Designing an antibody Fv against a bacterial anti-sigma factor antagonist

The target is an anti-sigma factor antagonist, with this sequence: MSLSIHIDPLEDHWVLKLDGGLDYSECASFRMTVDRVLRDAPPSTIIDLTGVDYLDSSGLGLLLSLSKEYGATGGRLVLVTNEVVDNILELTRLSSIFSTAPGVEEARQMLADTARL

The starting Fv, numbered sequentially along each chain: VH: EVKLLESGPGLVQPSQTLSLTCTVSGFSLTSYSVSWVRQPPGKGLEWIAAINPVGRKYYNSALKSRLSINRDTSKSQVFLKMNSLQTEDTAIYFCTRGSNPNNFDYWGPGTMVTVSS VL: DIQMTQSPPSLSASLGDKVTITCQASQDIIKFLAWYQQKPGKAPRQLIRYADRLDLGTPSRFSGSGSGRDFSFSISNVASEDIASYYCLQDFSDYTFGAGTKLEIK

All structures and effects here are computed predictions of the binding interface, not measurements.

The first mutant carries VL F32→W, in CDR-L1, where the phenylalanine packs against target I7, W14 and R36. Which is expected to bind more tightly, the mutant or the reference (the best design so far, here the start)?

Prediction: The reference, by a wide margin. Tryptophan keeps those neighbors and adds target P9, so the contacts alone do not explain the loss. Its double ring may be too bulky for the site.

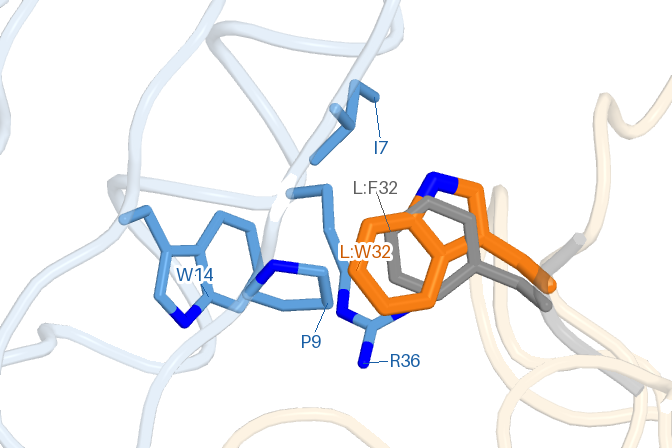
VL F32→W with target I7, P9, W14 and R36, showing the old side chain in gray, the new in orange and the target in blue. These views use one predicted model apiece and draw its polar contacts as dashes; the text follows the consensus of the predictions, so the two can differ.

VL F32→V puts a small, branched side chain in place of the same ring. Is predicted binding stronger or weaker?

Prediction: Much weaker. Valine only grazes target I7 and R36, and VL F92 also loses its packing on R36. Valine is probably too short to fill the space.

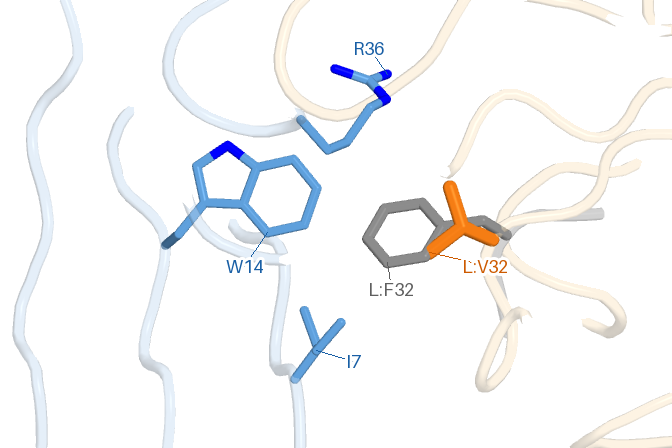
VL F32→V with target I7, W14 and R36.

VL D94, in CDR-L3, hydrogen-bonds through its backbone to target R39. Does VL D94→E improve the modelled fit?

Prediction: No, binding is essentially unchanged. Glutamate keeps the bond, and side-chain length likely matters little to a contact made by the main chain.

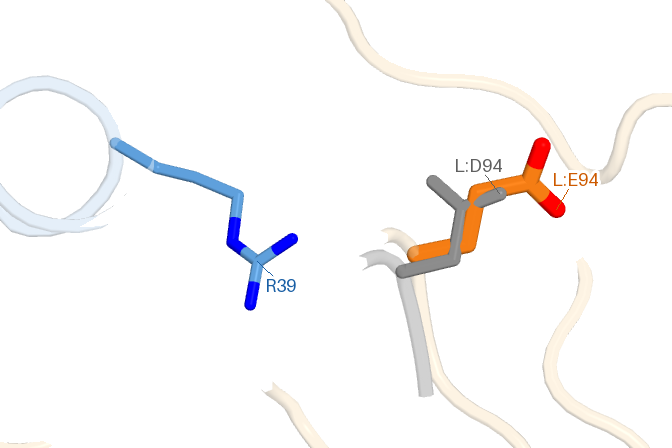
VL D94→E with target R39.

VL Y50, in CDR-L2, hydrogen-bonds to the backbone of target I7 and packs on P9, both in a strand. Should the VL Y50→D mutant or the reference bind more tightly?

Prediction: The reference, by far. Aspartate hardly reaches P9 and misses the I7 bond. VL R53 loses its bond to the target P9 backbone, and VL F92 its packing on target R36. A short acid apparently cannot replace a ring that both covers the strand and bonds to it.

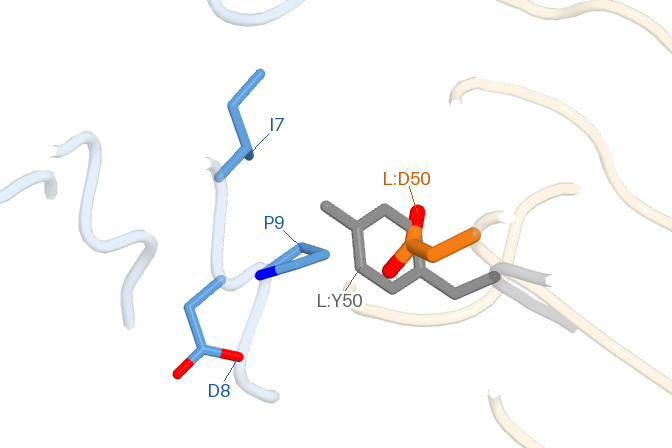
VL Y50→D with target I7, D8 and P9.

VH V54, in CDR-H2, just brushes target T73. Would you expect stronger or weaker binding from VH V54→L?

Prediction: Neither; about equal. Leucine packs on target A41 and T73, but the added contact seems to be worth little.

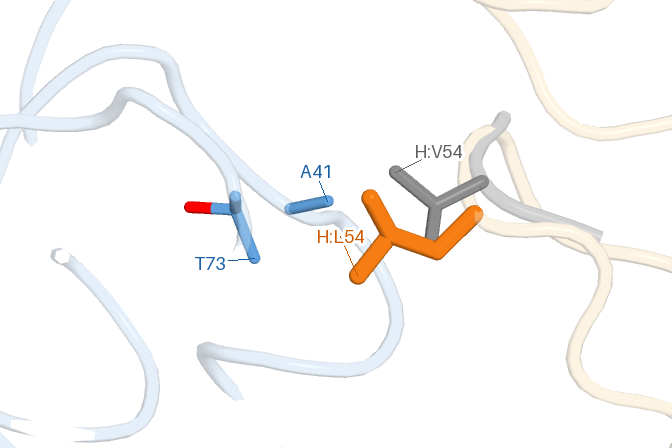
VH V54→L with target A41 and T73.

VH Y58, also in CDR-H2, lies against target R39. Does removing its hydroxyl with VH Y58→F improve the modelled interface?

Prediction: No, binding stays about the same. The ring still packs on R39, which suggests the hydroxyl is dispensable. The salt bridge from VH R56 to target E69 and the hydrogen bond from VL Y95 to target R39 disappear at no evident cost.

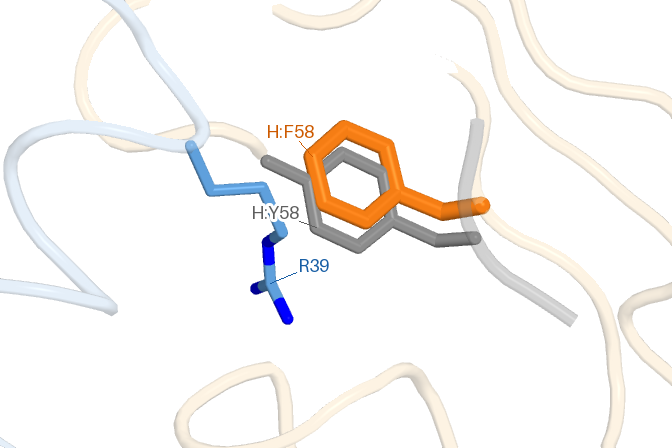
VH Y58→F with target R39.

VL F32→Y adds a hydroxyl to the ring that sits against target I7, W14 and R36. Which is predicted to hold the target more tightly, mutant or reference?

Prediction: The reference, by a large margin. The mutant yields no reliable bound structure, so its contacts cannot be read. The site may lack room or a partner for the hydroxyl, but that is a guess.

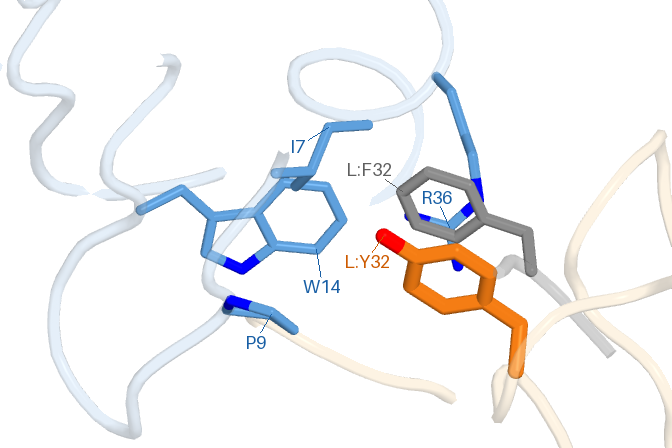
VL F32→Y with target I7, P9, W14 and R36.

VL F92, in CDR-L3, packs on M32 and R36 of a target helix. Is computed binding stronger or weaker with VL F92→E?

Prediction: Weaker. Glutamate makes only glancing contact with target R36 and R39 and forms no salt bridge. A charge without a firm partner probably suits this partly nonpolar patch poorly.

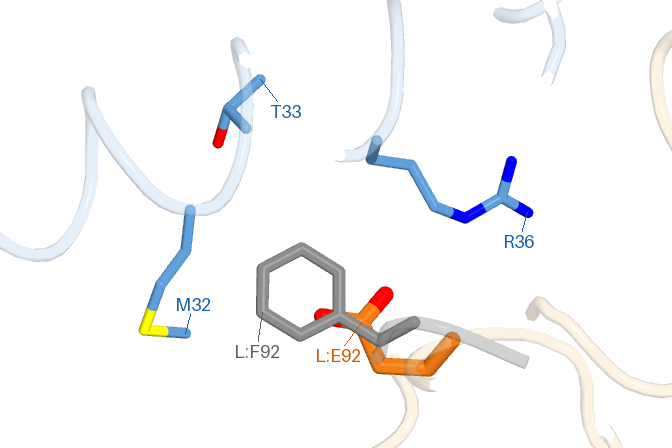
VL F92→E with target M32, T33 and R36.

VL F92→M replaces that ring with a flexible, nonpolar chain. Does this improve the predicted fit?

Prediction: No, binding is about level. Methionine, like glutamate, only skims target R36 and R39. Since their contacts are so alike, glutamate's charge is a likelier cause of its penalty than the missing ring.

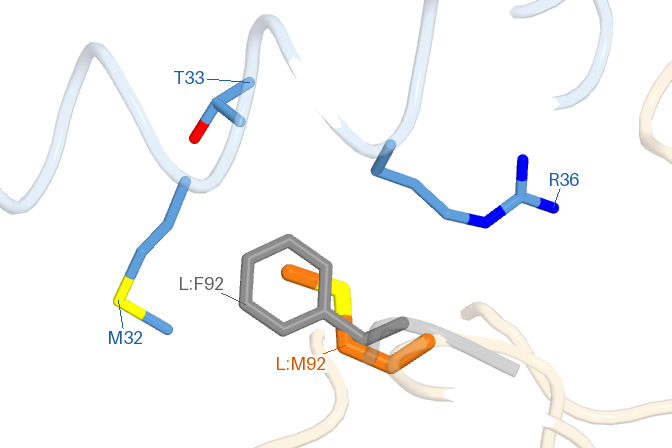
VL F92→M with target M32, T33 and R36.

VH P53, in CDR-H2, rests on A41 in a target loop. Compare the VH P53→K mutant with the reference: which should bind more tightly?

Prediction: The mutant, which becomes the reference. Lysine keeps the packing and adds hydrogen bonds to the backbone of target D40 and A41. Proline has no donor to offer, so satisfying carbonyls at the end of this target helix plausibly accounts for the gain.

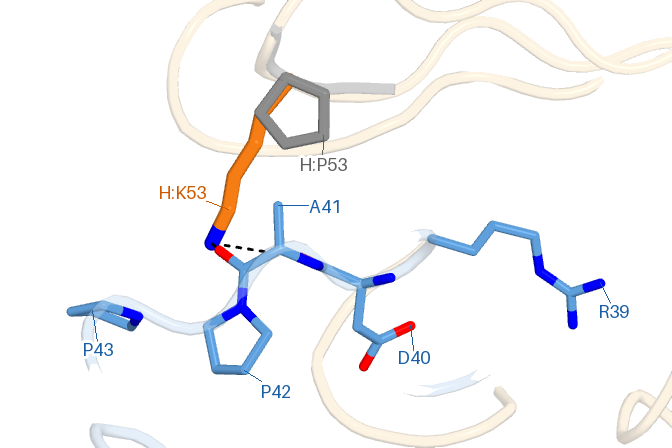
VH P53→K with target R39, D40, A41, P42 and P43.

VL I30, in CDR-L1, packs on target I7. Is predicted binding stronger or weaker after VL I30→F?

Prediction: Stronger, and this edit joins VH K53 in the reference. The ring spans target I5 and I7, and VL F32 gains contact with target P9. Wider cover of this hydrophobic strand seems to outweigh the losses: VH N100's hydrogen bond to target W14, and VL R53's links to target D8 and P9.

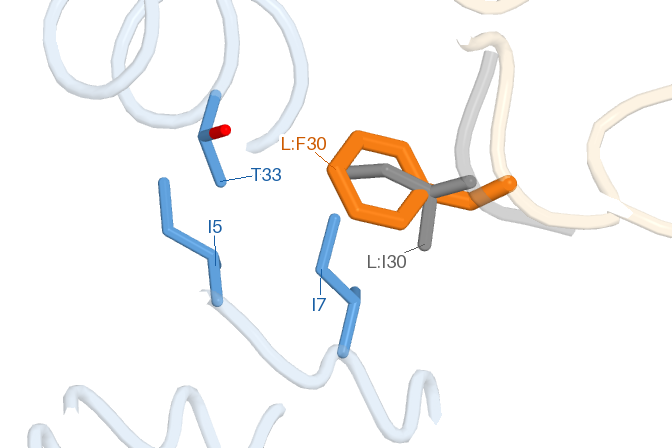
VL I30→F with target I5, I7 and T33.

VH N100, in CDR-H3, now hydrogen-bonds to the backbone of target L10. Does VH N100→S improve the modelled interface?

Prediction: No, binding barely moves. Serine bonds to target D40 instead, likely an even trade of one polar contact for another.

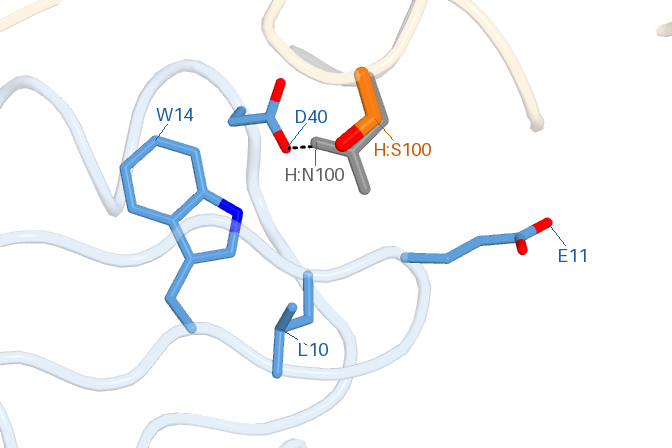
VH N100→S with target L10, E11, W14 and D40.

VH N103, also in CDR-H3, has no lasting contact with the target. Which is expected to bind more tightly, the VH N103→G mutant or the reference?

Prediction: The mutant, and the edit is carried forward. Glycine makes no steady contact either, but the backbone of VH P101 gains a hydrogen bond to target R36. VH K53 bonds to the backbone of target D40 in place of A41, and VL F32 lets go of target P9. The benefit looks indirect, perhaps because glycine lets the loop settle differently.

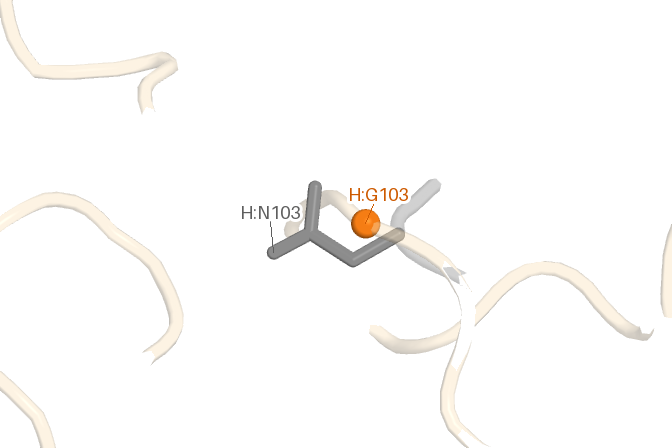
VH N103→G, with no target residue near enough to be drawn.

In this reference, VL F32 still packs on target I7, W14 and R36. Would you expect VL F32→L to bind more strongly or more weakly?

Prediction: Neither; the two are about equal. Leucine packs only on R36, and VH K53's bond shifts from target D40 to A41. An aromatic ring thus seems optional at VL 32, at least with the edits now in place.

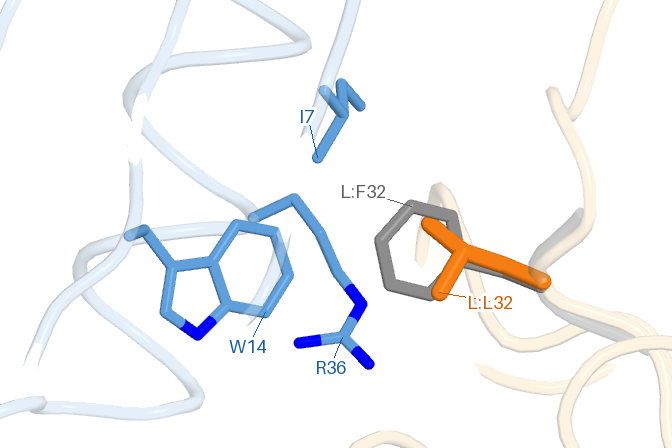
VL F32→L with target I7, W14 and R36.

VL F32→I tries leucine's isomer in place of the same phenylalanine. Does it improve the computed fit?

Prediction: No, binding worsens. Isoleucine also packs only on target R36, while VL Q27 gains contact with target M32, so the contacts do not explain the drop. Isoleucine and valine both branch next to the backbone, a shape that may fit badly here, though valine was tried in an earlier reference.

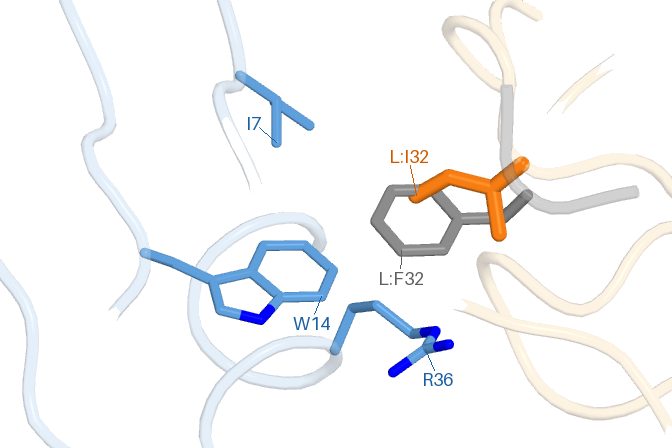
VL F32→I with target I7, W14 and R36.

VL D91, in CDR-L3, forms a salt bridge with target R36 and hydrogen-bonds through its backbone to R36 and R39. Should the VL D91→Y mutant or the reference bind more tightly?

Prediction: The reference, by a long way. Tyrosine keeps only the backbone bond to R36. VH P101 loses its bond to target R36 and VL Y95 its bond to target R39, and new contacts from VH N100 to target W14 and D40 do not compensate. The small acid probably anchors the network around both arginines.

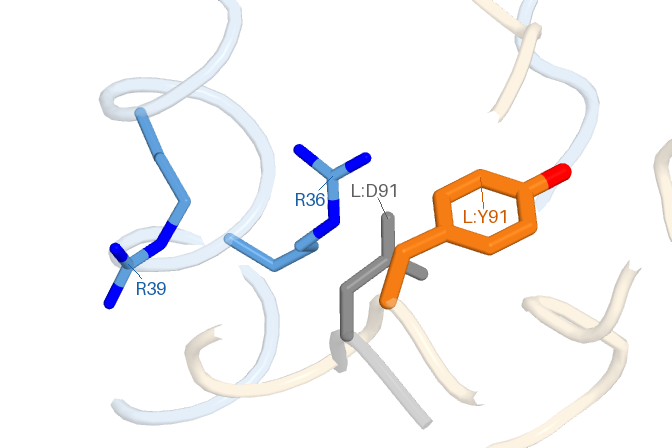
VL D91→Y with target R36 and R39.

The best design overall combines VH P53→K, VL I30→F and VH N103→G. It has a confidently modelled interface and is predicted to bind far better than the start.

Its sequence: VH: EVKLLESGPGLVQPSQTLSLTCTVSGFSLTSYSVSWVRQPPGKGLEWIAAINKVGRKYYNSALKSRLSINRDTSKSQVFLKMNSLQTEDTAIYFCTRGSNPNGFDYWGPGTMVTVSS VL: DIQMTQSPPSLSASLGDKVTITCQASQDIFKFLAWYQQKPGKAPRQLIRYADRLDLGTPSRFSGSGSGRDFSFSISNVASEDIASYYCLQDFSDYTFGAGTKLEIK

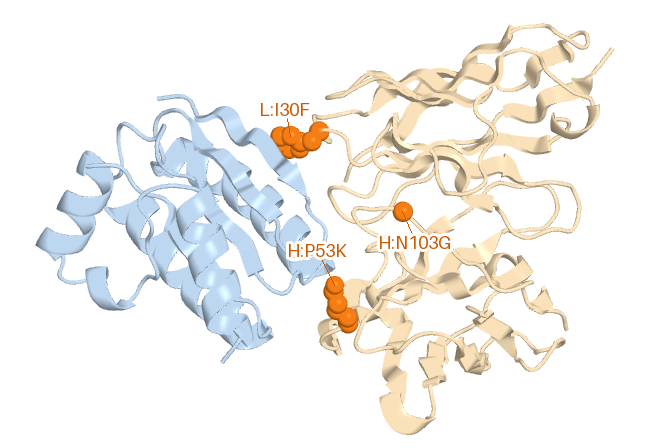
The final complex, with the target in pale blue, the Fv in pale orange and the side chains that differ from the start as orange spheres.

The predictions favor a binder that covers the target's hydrophobic strand residues and engages its helical arginines. Target I5, I7 and P9 suit aromatic rings, supplied by VL F30 and VL Y50, which also bonds to the I7 backbone. Target R36 and R39 suit an acid at VL 91, supported by backbone bonds and by the rings of VL Y95 and VH Y58. Between strand and helix, VL 32 does best with phenylalanine or leucine, and VL 92 with a nonpolar residue such as phenylalanine or methionine. Lysine at VH 53 offers a donor to the target backbone near D40, and glycine at VH 103 appears to help from outside the contact surface.

The predictions argue against tryptophan, tyrosine, valine or isoleucine at VL 32, aspartate at VL 50, glutamate at VL 92, and trading the VL 91 acid for a bulky ring. The conservative edits tried at VH 54, VH 58, VH 100 and VL 94 make little computed difference.